# Nanobody substitutions against integration host factor subunit beta

The target is bacterial integration host factor subunit beta: MKKSQLIDQLVVEMEKMAIETNSKQKTEIARETVNLFFNSIKDAVGAGDRVEIRGFGSFSTKEYGKYVGRNPKTGEKVQVEPKKLPVFRPGRELREQVNENLDK

The starting nanobody, numbered sequentially like the target: QVQLQESGGGLVQAGGSLRLSCAASGQTFSVLIMGWFRQAPGKEREFVALILIASGTTYYADSVQGRFTISRDNAETTVYLQMNSLKPEDTAVYYCAALAIDLNTRSVAYSYWGQGTQVTVSS

This is the structural model for those sequences.
Amino acid sequence: MKKSQLIDQLVVEMEKMAIETNSKQKTEIARETVNLFFNSIKDAVGAGDRVEIRGFGSFSTKEYGKYVGRNPKTGEKVQVEPKKLPVFRPGRELREQVNENLDK
Amino acid sequence: QVQLQESGGGLVQAGGSLRLSCAASGQTFSVLIMGWFRQAPGKEREFVALILIASGTTYYADSVQGRFTISRDNAETTVYLQMNSLKPEDTAVYYCAALAIDLNTRSVAYSYWGQGTQVTVSS
Repeated sequence: MKKSQLIDQLVVEMEKMAIETNSKQKTEIARETVNLFFNSIKDAVGAGDRVEIRGFGSFSTKEYGKYVGRNPKTGEKVQVEPKKLPVFRPGRELREQVNENLDK
Repeated sequence: QVQLQESGGGLVQAGGSLRLSCAASGQTFSVLIMGWFRQAPGKEREFVALILIASGTTYYADSVQGRFTISRDNAETTVYLQMNSLKPEDTAVYYCAALAIDLNTRSVAYSYWGQGTQVTVSS
């Protein structure tokens, strides 16, 4: 699912709720809302904070210190610089949902 | 899933004020928009006001613009509707609603509704 499809689904739900704004305004509200949701996660993870979403999972960072590795083509030692990686840890409910429809 | 509990309805004289509250509980992180709707007897439900939870941006129906104010308390996922200069035509059952992201892949957006609170404005 693309971000634009999520925005369209929010607009459809806003129409079902009979929210009385013009259709361009509904799209802008939905886009702003989606952007704020994901940007909040990105900003928190980028700052090294953890985001926990009940029923879904958590977003956080994992840090790696520098170490000496090997070039897989040449075998030569290389210095691997420190880095941080974003990680997502799915919650129990999401893991179970993925397995509910194994034969579908 | 999200549960909504309204409070603050009642009987008030024209020109008076009331303040409605709506407390959300459950998976409130997924709630993106909250709002108020109303339904008078024999009429279709109509939009009153909404607020974007993350930004606090508000939108109002023309019939209540300047008289009603929607606001939020982000700490408890609670929204309020301050109703001033009430008129008999404001008499209705007022419903709180929330638009949330469903993390199920079949549908990503859905709405939750409160049970409603009666507002009666006497002339």

All structures and effects on binding here are a model's predictions, presumably reasonable but not measured.

## The CDR loops and the target's helices

The first mutant is F29D/A109I. In the starting binder, Phe29 of CDR1 rests on target Phe37, Val51 and Ile53, and Ala109 of CDR3 on target Leu10. The pair is predicted to bind better and becomes the baseline. Asp29 keeps the Ile53 contact and hydrogen bonds to the target's Arg54 backbone, while Ile109 spreads across target Leu6, Gln9, Leu10 and Glu13. A polar anchor and fuller packing may both contribute, although binder Ser111 loses its backbone hydrogen bond to Glu13.

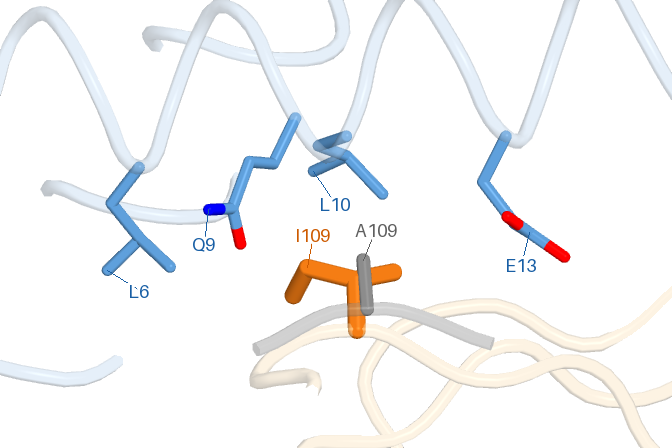
A109I beside target Leu6, Gln9, Leu10 and Glu13, with the old side chain gray, the new one orange and target residues blue. Throughout, dashed lines are the polar contacts of just the one model drawn; a bond that most other predictions lack is treated as absent in the text.

L52I/N104T changes Leu52 in CDR2, which lies against target Glu32, and Asn104 in CDR3, which grazes target Glu93. It ranks better and is carried forward as the baseline. Ile52 adds target Ile29 and Thr33, and Thr104 meets target Phe56 while its backbone hydrogen bonds to Gln97. Either branched side chain may fit more snugly than its predecessor.

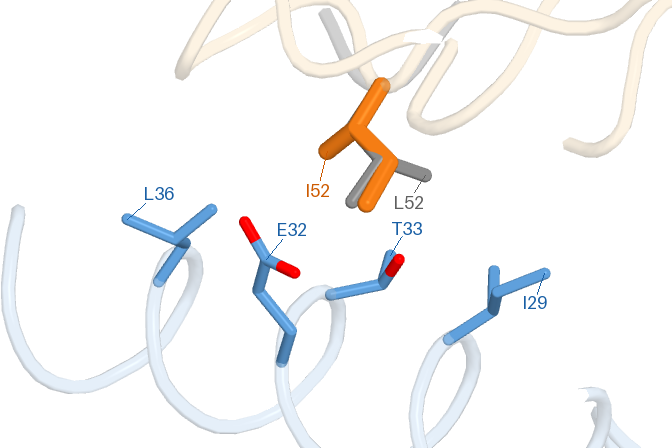
L52I with target Ile29, Glu32, Thr33 and Leu36.

A97W/I109F replaces Ala97, a CDR3 residue at the fringe of target Met17, and Ile109, on the target helix from Leu6 to Glu13. The result is computed to be unfavorable, so the baseline stands. Trp97 reaches target Met17 and Ile19, but Phe109 misses Glu13, and binder Leu99, Ile101 and Thr104 each lose contact with a partner. The rings may unsettle CDR3.

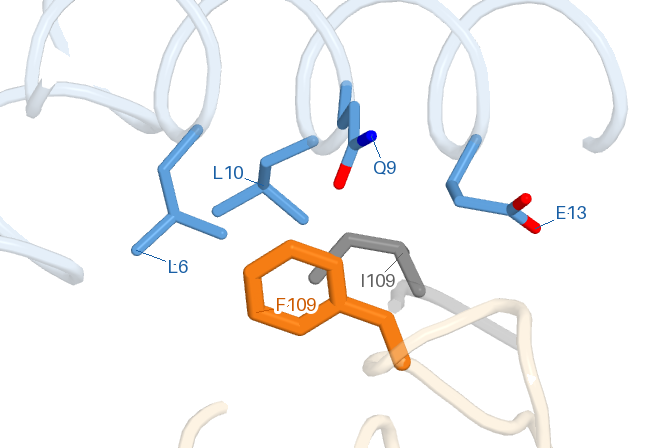
I109F with target Leu6, Gln9, Leu10 and Glu13.

In Q27D/I109D, aspartates replace Gln27 of CDR1, which leans on target Arg54, and the helix-packing Ile109. This mutant is predicted to bind far worse and is dropped. Asp27 forms a salt bridge with Arg54, but Asp109 only brushes target Glu13. Losing the packing on the target's leucines probably costs more than the bridge returns.

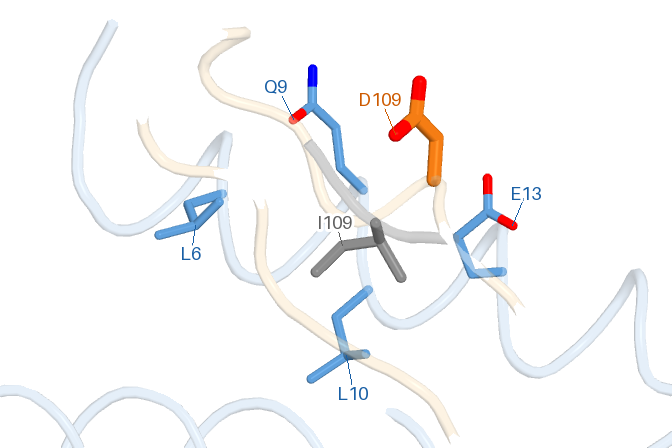
I109D with target Leu6, Gln9, Leu10 and Glu13.

T104G/I109L alters Thr104, which holds target Phe56 and Gln97, along with Ile109 on the helix. It ranks far worse than the baseline. Leu109 touches the same residues as isoleucine, but Gly104 has no stable partner, and binder Ile101 and Val108 come off target Leu6. A more flexible loop could be responsible, though the leucine's shape may also matter.

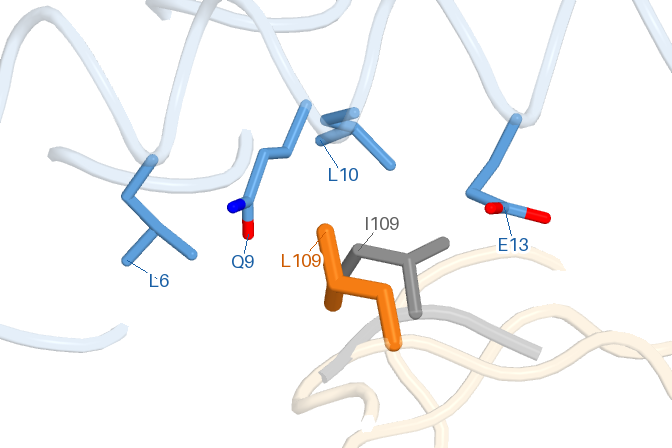
I109L with target Leu6, Gln9, Leu10 and Glu13.

L32P/R106Q involves Leu32 in CDR1, seated on target Thr33 and Phe37, and Arg106 in CDR3, in loose contact with target Met1 and Gln9. The pair is predicted to be deleterious and is not kept. Pro32 retains only Thr33, and Gln106 finds no lasting contact. Proline probably lacks the reach to cover Phe37.

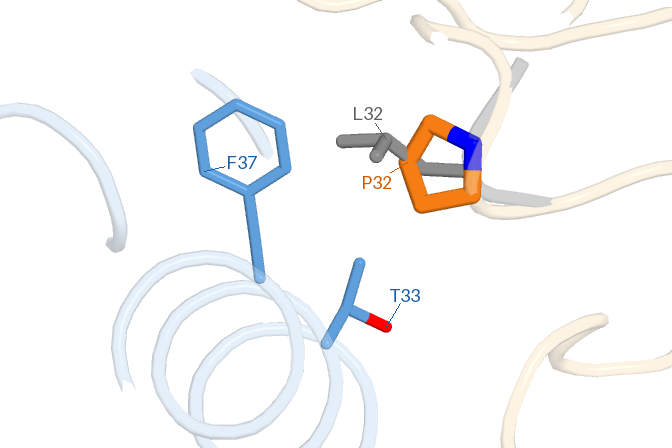
L32P with target Thr33 and Phe37.

G26E/A97L enlarges two peripheral binder residues: Gly26 of CDR1, just touching target Arg54, and Ala97, near target Met17. It is computed to be strongly unfavorable. Glu26 stays marginal, and Leu97 packs against Met17 as binder Ser111 leaves it. These small shifts do not explain so large a drop.

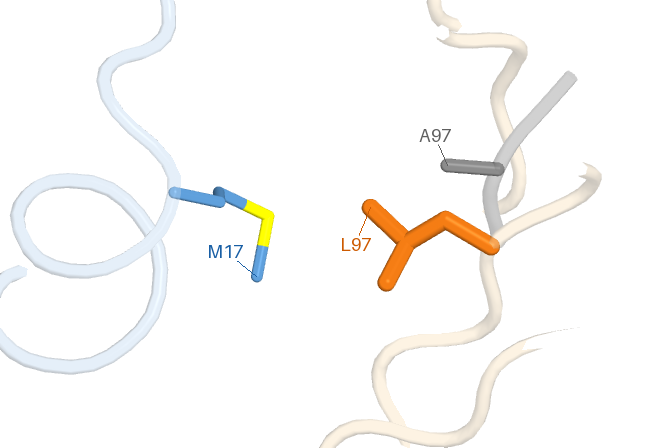
A97L with target Met17.

G26E/I101R again changes Gly26 near target Arg54, now with Ile101, a CDR3 residue lying on target Leu6 and Phe37. The mutant is predicted to bind far worse. No reliable binding arrangement emerges, so its contacts cannot be read. A charge in this hydrophobic patch is plausibly costly, but G26E also appears in the previous poorly ranked mutant.

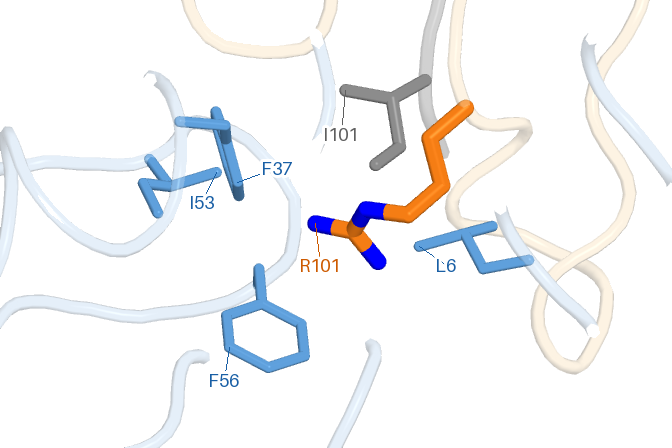
I101R with target Leu6, Phe37, Ile53 and Phe56.

## The target's helices and adjoining loops

Y59E/L99F replaces Tyr59 of CDR2, against target Gln25 and Ile29, and Leu99 of CDR3, against target Leu10 and Met17. It ranks far worse, leaving the baseline unchanged. Glu59 contacts target Thr21, Lys24 and Ile29 and hydrogen bonds to Ser23, while Phe99 trades Leu10 for Ile19. The ring may fit poorly in leucine's space, and losing the tyrosine may add to the cost.

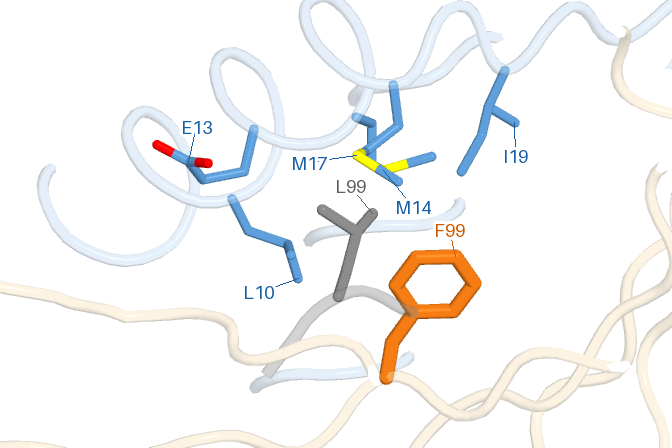
L99F with target Leu10, Glu13, Met14, Met17 and Ile19.

L32D/I109F revisits Leu32, on target Thr33 and Phe37, and Ile109, on the Leu6 to Glu13 stretch. It is computed to be unfavorable. Phe109 keeps all of isoleucine's partners this time, but Asp32, like proline, loses Phe37. A new salt bridge from binder Arg106 to target Glu100 apparently cannot offset the lost hydrophobic packing.

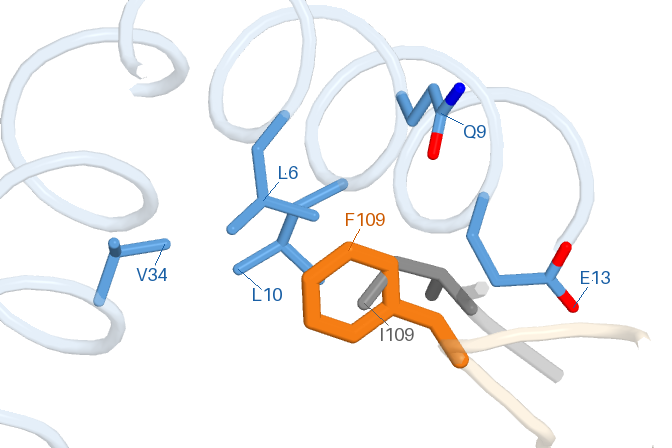
I109F with target Leu6, Gln9, Leu10, Glu13 and Val34.

A54V/A100V changes Ala54 in CDR2, which touches target Leu36, and Ala100 in CDR3, which has no consistent partner. The pair is predicted to be beneficial and becomes the baseline. Val54 stays on Leu36, and Val100 still makes no stable contact. Hydrogen bonds appear from binder Asp29 to the target's Arg54 backbone and from binder Tyr59 to target Glu32, while binder Thr57 loses its bond to Glu32. Valine might cover Leu36 better or stiffen CDR3, but the contacts leave the cause open.

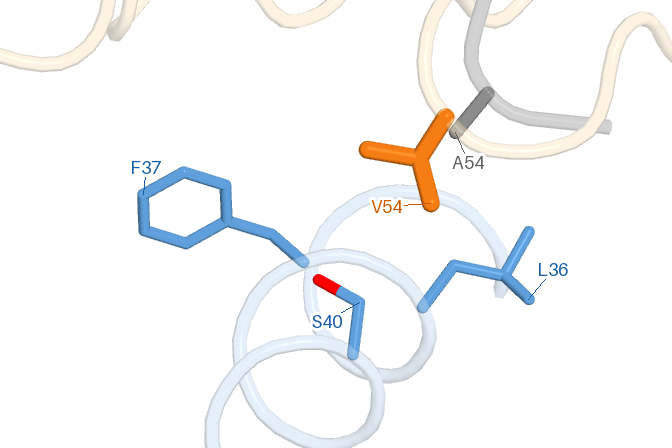
A54V with target Leu36, Phe37 and Ser40.

In the baseline, Asp29 now also forms a salt bridge with target Arg54, and Tyr59 packs on target Thr21, Lys24 and Ile29, hydrogen bonding to Lys24 and Glu32. D29G/Y59N changes both. It is predicted to bind worse and is set aside. Gly29 merely skims target Phe37 and Ile53, and Asn59 retains only Ile29. Losing polar anchors at both sites is the likely reason.

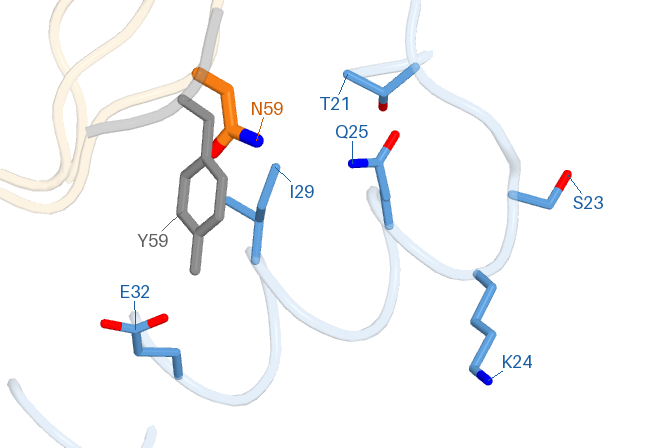
Y59N with target Thr21, Ser23, Lys24, Gln25, Ile29 and Glu32.

T28V/I109D pairs Thr28 of CDR1, at the edge of target Arg54, with Ile109 on the helix. It is predicted to be strongly deleterious. Val28 drifts out of steady contact, and Asp109 sits near the negative charge of target Glu13. Both Asp109 mutants fare very poorly, suggesting that lost packing and repulsion matter here.

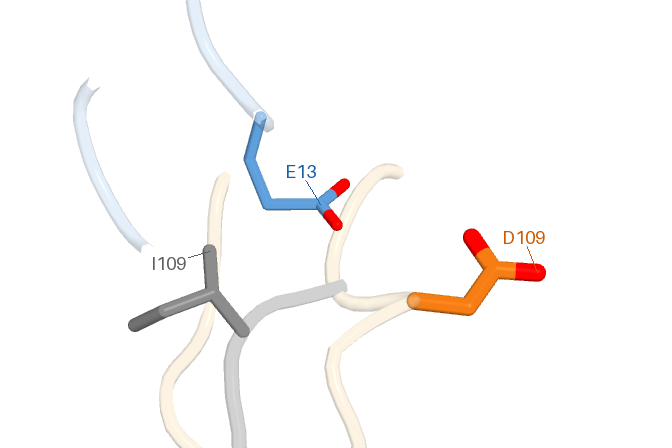
I109D near target Glu13, with the old binder laid onto the new pose.

I33Y/L99I changes Ile33 of CDR1, on target Thr33, and Leu99, now on target Leu10, Glu13 and Met17. It ranks worse than the baseline. Tyr33 reaches target Leu10 and Met14 and hydrogen bonds to Thr33, but Ile99 loses Leu10, and binder Ile52 and Ser55 give up helix contacts. The tyrosine may make room for itself at CDR2's expense.

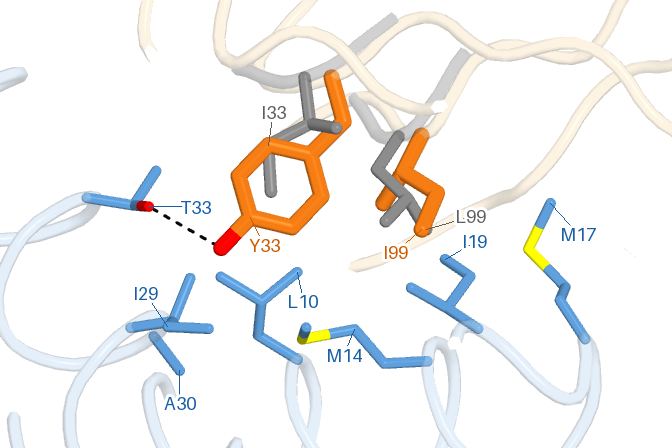
L99I and I33Y with target Leu10, Met14, Met17, Ile19, Ile29, Ala30 and Thr33.

## The surface around target Arg54

G26S/L99Y replaces Gly26, whose backbone now hydrogen bonds to target Arg54, and Leu99, between target Leu10, Glu13 and Met17. It is predicted to bind far worse. Ser26 keeps the bond and Tyr99 adds target Met14, yet binder Asp29 loses its hydrogen bond to Arg54, and binder Leu50 and Val54 leave target Ile19 and Leu36. A ring at 99 may shift the whole binder, though losing the glycine could also contribute.

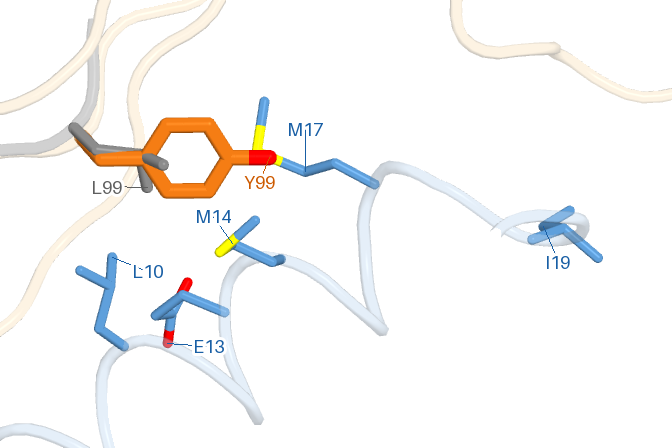
L99Y with target Leu10, Glu13, Met14, Met17 and Ile19.

D29S/L103D alters Asp29, engaged with target Ile53 and Arg54, and Leu103 of CDR3, resting on target Phe56. It is computed to be unfavorable and is not adopted. Ser29 makes only glancing contacts, Asp103 approaches the like-charged target Glu93, and binder Thr104 releases Phe56 and Gln97. Both the lost salt bridge and the repulsion could contribute.

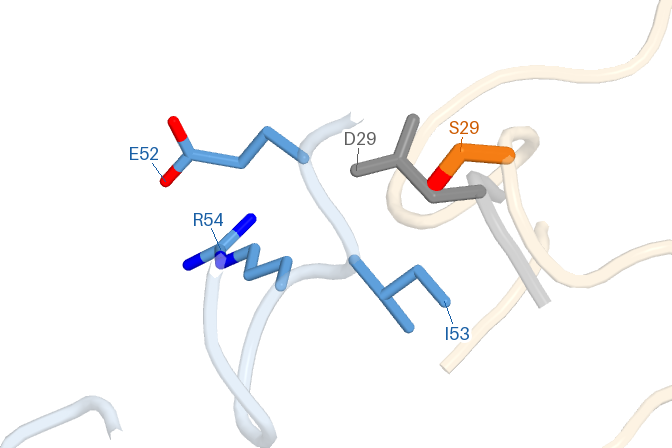
D29S with target Glu52, Ile53 and Arg54.

## The complete interface

The best design carries F29D/L52I/A54V/A100V/N104T/A109I. It is predicted to bind far better than the start, with moderate confidence in the modelled interface.

Its sequence: QVQLQESGGGLVQAGGSLRLSCAASGQTDSVLIMGWFRQAPGKEREFVALIIIVSGTTYYADSVQGRFTISRDNAETTVYLQMNSLKPEDTAVYYCAALVIDLTTRSVIYSYWGQGTQVTVSS

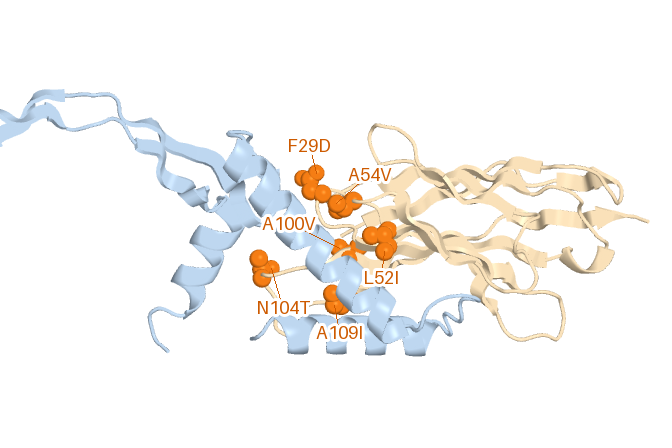
The final complex, with the target pale blue, the binder pale orange and side chains that differ from the start as orange spheres.

Because the substitutions come in pairs, individual preferences are inferred. The predictions favor medium-sized aliphatic side chains on the target's helices: binder Ile109 over target Leu6 to Glu13, Leu99 on Leu10 and Met17, Leu32 and Ile101 on Phe37, Ile52 near Thr33, and Val54 on Leu36. Binder Leu103 and Thr104 cover target Phe56, while the framework's Phe37, Phe47 and Trp113 pack around target Met17 and Ile19. At the edges, the favored anchors are binder Asp29, paired with target Arg54, and Tyr59, hydrogen bonded to target Lys24 and Glu32.

The predictions disfavor acids at binder positions 32, 103 and 109, arginine at 101, aromatic rings at 33, 99 and 109, larger residues at 26 and 97, and glycine at 104. A new contact tends not to pay when it comes with lost packing elsewhere.